The nanobody covers a patch of the target, a YCII-related domain-containing protein, where a helix leads through a short loop into a strand. The surface mixes hydrophobic side chains with basic ones and offers exposed backbone for hydrogen bonding. All structures and binding outcomes here are computed, and none has been measured in an experiment.

Target sequence: MRKLKLIWDFRGPEALKIAEHHERHLKEYIQIEKLALDITGYEPLTESHAIAFMVVTEDKMIAIRDVLKPHRGQVYTK

Starting nanobody: QLQLVETGGGLVKPGGSLRLSCVVSGFTFDAITMAWVRQAPGKELEWVSSIFYYGGLAYYEDSVKGRFTISTDNAKNTLYLQMSSLKPEDTAVYYCARDGDDGSPDGYAHWGQGTQVTVSS

The two are predicted to dock like this:
Amino acid sequence: MRKLKLIWDFRGPEALKIAEHHERHLKEYIQIEKLALDITGYEPLTESHAIAFMVVTEDKMIAIRDVLKPHRGQVYTK
Amino acid sequence: QLQLVETGGGLVKPGGSLRLSCVVSGFTFDAITMAWVRQAPGKELEWVSSIFYYGGLAYYEDSVKGRFTISTDNAKNTLYLQMSSLKPEDTAVYYCARDGDDGSPDGYAHWGQGTQVTVSS
Repeated sequence: MRKLKLIWDFRGPEALKIAEHHERHLKEYIQIEKLALDITGYEPLTESHAIAFMVVTEDKMIAIRDVLKPHRGQVYTK
Repeated sequence: QLQLVETGGGLVKPGGSLRLSCVVSGFTFDAITMAWVRQAPGKELEWVSSIFYYGGLAYYEDSVKGRFTISTDNAKNTLYLQMSSLKPEDTAVYYCARDGDDGSPDGYAHWGQGTQVTVSS
């Protein structure tokens, strides 16, 4: 079953700090919902743009997307 | 091969409307985002709007909220941008773009050729 990377974009001078906070929320969500995958992260893209992300299985994507409202999604190949 | 082809641009007066289309070919259905990105003369690329390909969740840059609507027609493999209440500031080349895989985490991996929108009296 394919894996999908759900991404949240944060912009502004506090972007990286906000992304780190969001990743902690994603980890909590994984534990509360007992999801099969525990793959999250956050990273800067520029000084004023950072992301947080969470990997989900394809069968869970729509339900998680509609609750957590990520900004974008990619196919996760790793 | 994945291809994205934009159409529907043109010259329009302020307050007018246009619908841009992006026909996608070589695409397998994935749970990914597609976007419209624009570039005004002498300016950097500016994200305009994005949507998950199967619809439902869409996002807009603040300056276009309430004026632009992004949508998809999955039967036609087509992404749309309905633009209304157009302003001279909306003058740009509009690109259709598709998000990549985790090998391209910081940008859109596939782009169309662009379609020119000119808003002028």

Numbering runs sequentially along each chain, without an antibody scheme. In the starting model, the binder's CDR2 lays F52, L57 and Y59 over the target stretch from R65 to G73. CDR1 pairs the backbone of T33 with that of target G73, and CDR3 follows the strand, with D99 forming a salt bridge to target R72. Each trial edits the running best, which is initially this design.

Trial 1 is I32L + L57M + G100S + P105T, and on this prediction it would make binding much weaker. Beforehand, binder I32 rests on target Q74 and binder L57 on target R65 and K69, while the two CDR3 residues only graze the surface. The variant has no reliable bound pose, so the loss cannot be traced to any one edit.

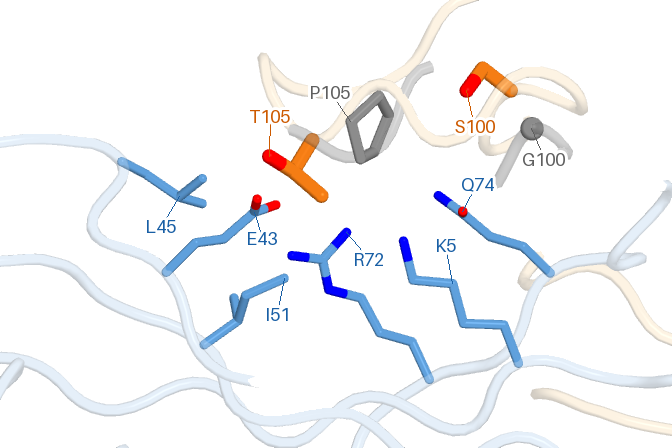
P105T and G100S near target E43, L45, R72 and Q74, with old side chains gray, new ones orange and target residues blue. Only one of the repeated predictions is pictured each time, with dashes for its possible hydrogen bonds; the text follows the consensus of the predictions, so the two can differ.

If we introduce I32A + F52R + Y59M + D99N in trial 2, we see far looser predicted binding. The edits remove two aromatic rings from around target P70 and H71, trim the side chain on Q74 and neutralize the partner of R72. The new contacts are uncertain, but adding arginine beside target R65 and R72 while removing an acid is plausibly poor electrostatics.

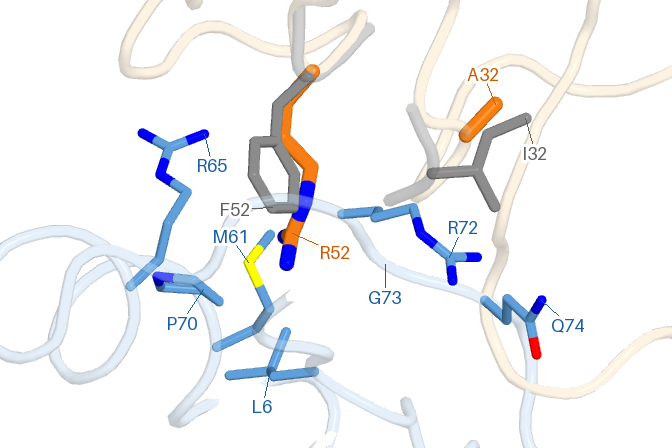
F52R and I32A laid onto the earlier pose, near target M61, R65, P70, R72 and Q74.

Carrying L57F alone in trial 3, the binder is expected to bind worse than the running best. Leucine lies against target R65 and K69, and with phenylalanine the complex can no longer be placed confidently. A rigid, larger ring may fit those long side chains less well.

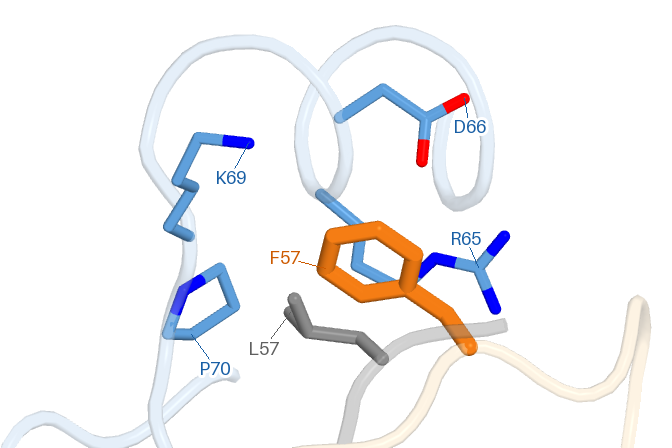
L57F beside target R65, D66, K69 and P70.

For trial 4, S50D + L57I, the computed call is weakened binding. Binder S50 only brushes target H71, so aspartate might put a charge where it is poorly solvated, while isoleucine changes the shape presented to target R65 and K69. With no dependable pose, either edit could be responsible.

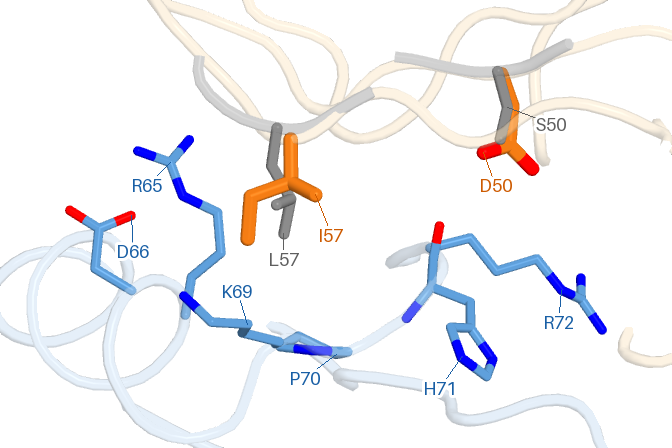
L57I and S50D with target R65, K69, P70 and H71.

Trial 5 combines F52T + L57Q + D101L + P105W, and predicted binding heads sharply downward. The binder gives up the ring that spans target R65 and P70 through G73, swaps a packing leucine for a polar residue, and gains bulk at two marginal CDR3 contacts. Losing the ring is a reasonable suspect, though no trustworthy pose supports that guess.

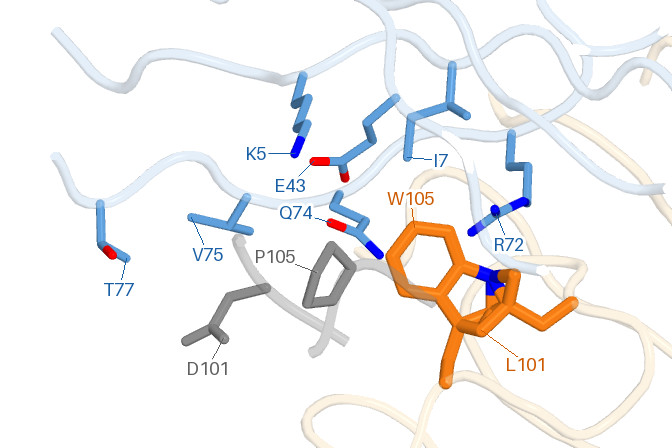
P105W and D101L laid onto the earlier pose, near target E43, R72, Q74, V75 and T77.

The modelled verdict on trial 6, D30A + F52S + D101I + S104M, is greatly reduced binding. Alanine cannot keep the salt bridge from binder D30 to target R2, and serine cannot cover the area that binder F52 does. The CDR3 edits both add hydrophobic side chains near target Q74. Where this variant would sit is unclear.

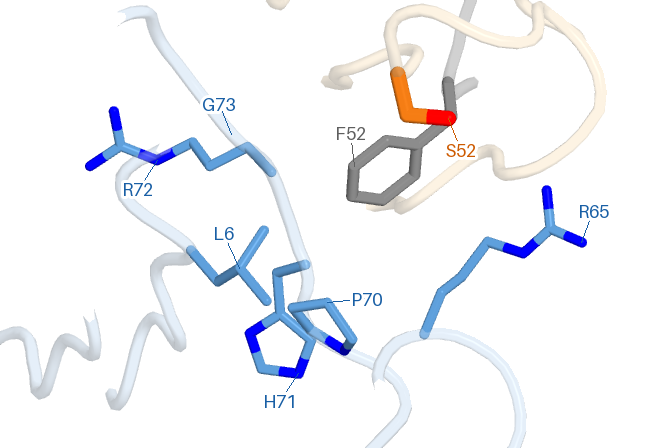
F52S among target L6, R65 and P70 through G73.

In trial 7, G100Y would make binding much weaker, according to the prediction. Binder G100 skims target Q74 and V75, and the tyrosine variant finds no convincing placement. Since this edit comes alone, it suggests that the position lacks room for a ring or needs a backbone shape that suits glycine.

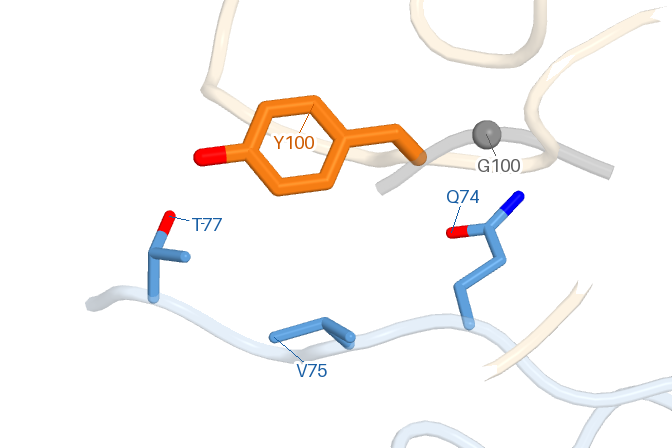
G100Y next to target Q74, V75 and T77.

With A31H + Y59V in trial 8, what we see is far looser modelled binding. Binder A31 nestles against target L4 and M61, where histidine may be crowded. Binder Y59 lies on target P70 and H71 and hydrogen bonds to the backbone of K69 and P70, work that valine lacks the reach and hydroxyl to do. The variant's own contacts are unresolved.

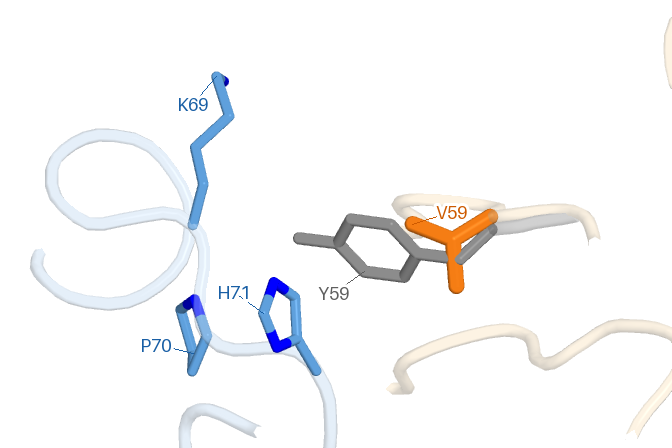
Y59V laid onto the earlier pose, beside target K69, P70 and H71.

Carrying F52W + Y54E + D101E + D106L in trial 9, the binder is predicted to bind better than the running best. W52 keeps the phenylalanine's contacts, extends to target L6 and M61, and hydrogen bonds to the backbone of P70. An indole suits such a spot because it offers both a broad hydrophobic face and an NH donor. Where binder Y54 has no steady contact, E54 leans on target I62 and bonds through its backbone to R65.

In CDR3, E101 picks up a hydrogen bond to target T77 as binder D102 loses its own, and L106 only grazes target L45, which the aspartate contacts more fully. Framework W47 also meets target R11. Tryptophan is an attractive explanation, but nothing isolates it. All four edits carry forward.

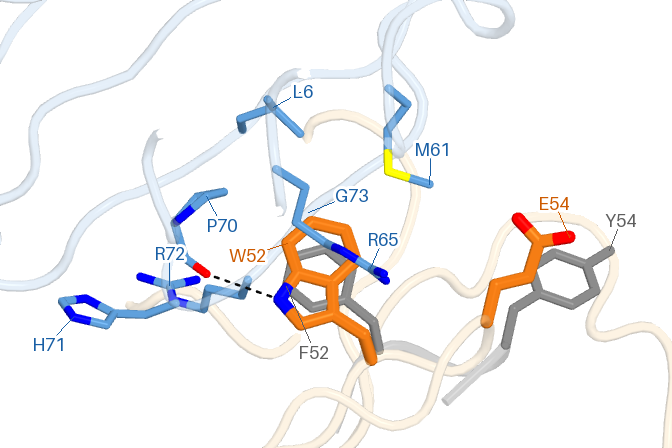
F52W and Y54E with target L6, M61, R65 and P70 through G73.

Trial 10 makes D99V + G107S, and the computed call is severely weakened binding. Valine can offer neither the salt bridge to target R72 nor the hydrogen bond to Q74 that binder D99 makes, and serine adds a side chain close to the same pair. Lost polar contacts may be the cause, but the pose is too uncertain to tell.

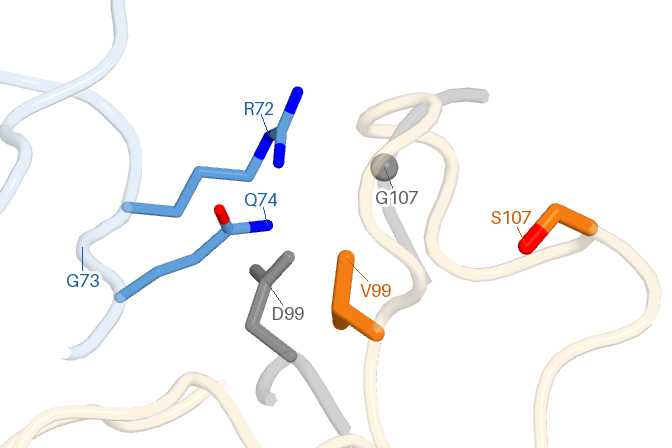
D99V and G107S near target R72, G73 and Q74.

With F29N + A109G in trial 11, predicted binding moves upward. Neither binder position steadily touches the target before or after, and binder D99 even loses its packing against target R72, so the contacts do not explain the gain. An effect on loop shape is possible. Both edits join the running best.

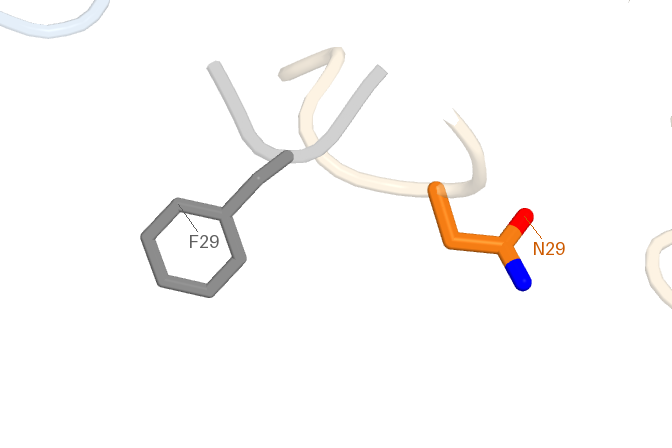
F29N with the old binder laid onto the new pose and no target residue close enough to draw.

The verdict on trial 12, G100Q + Y108T, is much reduced predicted binding. Binder position 100, whose backbone by now hydrogen bonds to target Q74, keeps that bond as glutamine. Threonine, however, loses the contact that binder Y108 makes with target R72. Aromatic rings pack well against arginine, so that loss may matter, as may giving up glycine.

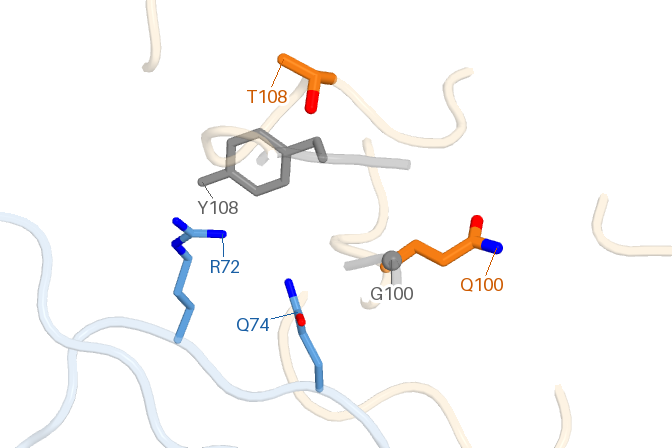
G100Q and Y108T beside target R72 and Q74.

Trial 13 returns to L57F, which on this prediction would again make binding weaker. The ring contacts target D66 in place of R65, and two other contacts disappear: binder I32 with target V75, and binder E54 with target I62. The extra bulk seems to disturb how the neighbouring residues sit.

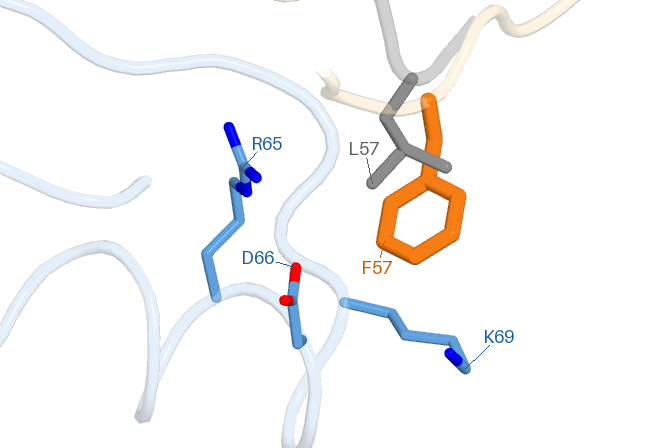
L57F with target R65, D66 and K69.

If we introduce Y53I in trial 14, we get tighter computed binding. Neither side chain has a steady target contact, so there is no direct explanation, although the position lies between binder W52 and E54 and could influence their presentation. The edit carries forward.

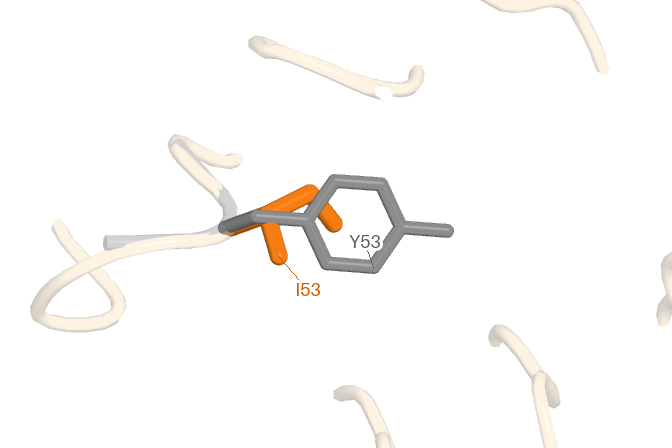
Y53I, with no target residue near enough to be shown.

Carrying L106F in trial 15, the binder is expected to bind worse than the running best. At this stage the backbone of binder L106 hydrogen bonds to target R72, whereas phenylalanine merely brushes L45, H49 and R72. Binder G100 also loses its bond to target Q74, though binder D102 gains contact with target Y76. The ring may nudge CDR3 away from its backbone bonds.

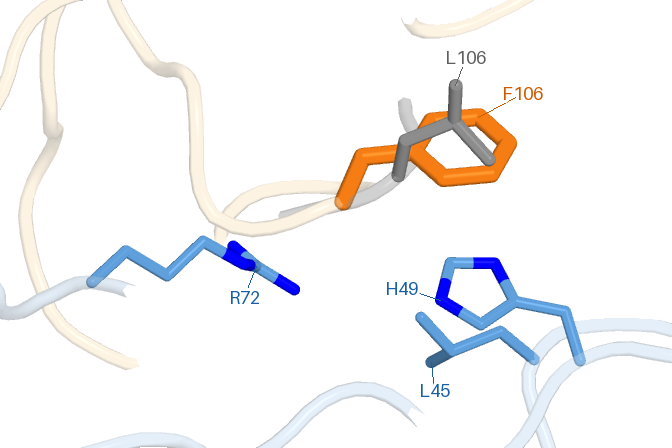
L106F near target L45, H49 and R72.

For T33M in trial 16, the modelled call is greatly weakened binding. Methionine still lies against target R72 but lacks the threonine's hydrogen bond to the G73 backbone. Binder W52 also loses its hold on target P70 and H71, suggesting that the longer side chain disrupts the centre of the interface. New peripheral bonds to target R2, K5 and V75 do not compensate.

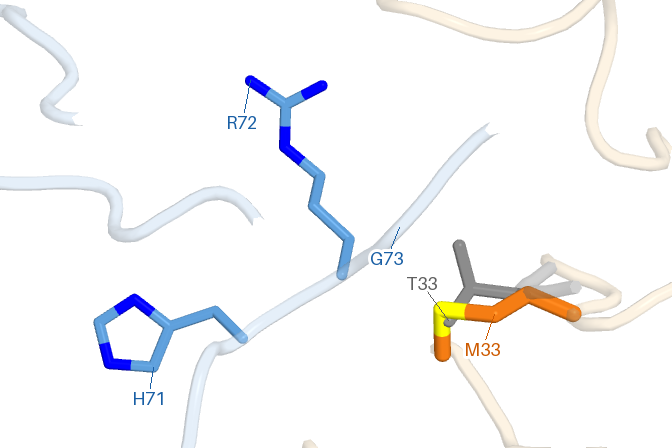
T33M against target H71, R72 and G73.

Trial 17 pairs D99T + Y108H, and the direction of predicted binding is downward. Binder D99, now resting on target G73 and Q74, gives way to a threonine on R72, while histidine drops the tyrosine's R72 contact. Binder W47 leaves target R11, and contacts appear elsewhere with target R2, Q74 and V75. As in trial 12, losing Y108 accompanies a decline without being isolated.

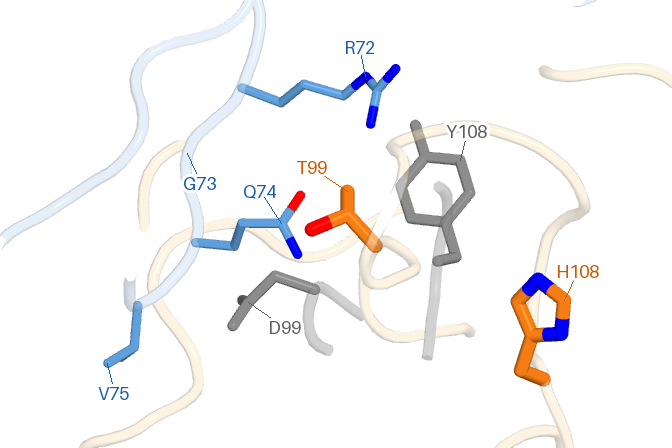
D99T and Y108H along target R72 through V75.

The computed verdict on S50N in trial 18 is essentially unchanged binding. Asparagine hydrogen bonds to the backbone of target H71, which serine hardly reaches, and binder D102 gains a salt bridge to target K5. These gains may only repay the cost of shedding water from polar groups. The running best keeps serine.

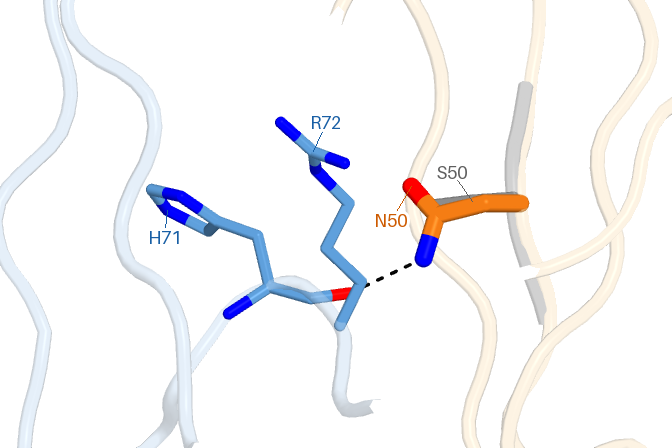
S50N beside target H71 and R72.

In trial 19, E54K is predicted to make binding weaker. The backbone bond to target R65 survives, but the packing against I62 goes. Lysine also brings a positive charge near that arginine, which could add to the penalty, and glutamate stays.

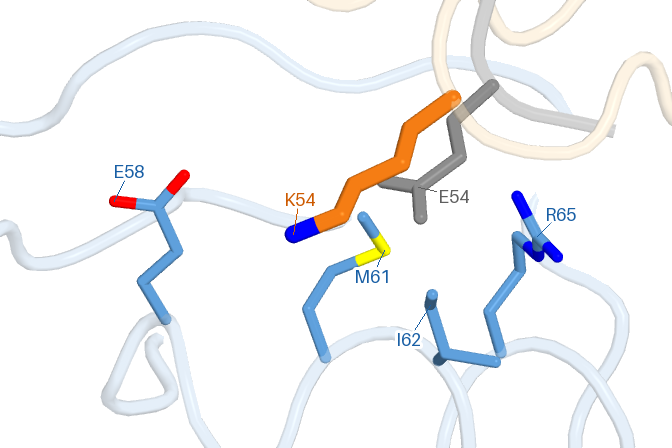
E54K with target E58, M61, I62 and R65.

The overall best is the design from trial 14, carrying F29N + F52W + Y53I + Y54E + D101E + D106L + A109G. Its predicted binding is far better than that of the start, and its interface is modelled with confidence.

Final sequence: QLQLVETGGGLVKPGGSLRLSCVVSGFTNDAITMAWVRQAPGKELEWVSSIWIEGGLAYYEDSVKGRFTISTDNAKNTLYLQMSSLKPEDTAVYYCARDGEDGSPLGYGHWGQGTQVTVSS

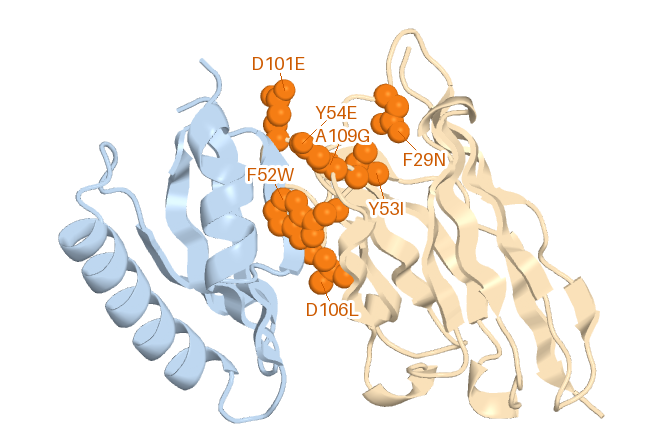
The whole final complex, with the target pale blue, the binder pale orange and side chains that differ from the start as orange spheres.

For this target, the predictions favor aromatic packing combined with hydrogen bonds to its exposed backbone. Binder W52 is central, reaching target L6, M61, R65 and P70 through G73. Binder Y59 covers target P70 and H71 and binder Y108 meets target R72, although all three positions are only ever edited alongside others. Binder I32 and D99 lie against target G73 and Q74, and framework W47 against target R11. Single edits give firmer preferences on the binder: a small hydrogen-bonding threonine at 33, glutamate over lysine at 54, leucine over phenylalanine at 57 and 106, glycine over tyrosine at 100, and isoleucine over tyrosine at 53, despite its lack of steady contact.

The predictions argue against extra bulk at binder positions 33, 57, 100 and 106, against positive charge near target R65 and, more tentatively, against replacing binder D99 or shrinking the aromatic side chains at 52, 59 and 108.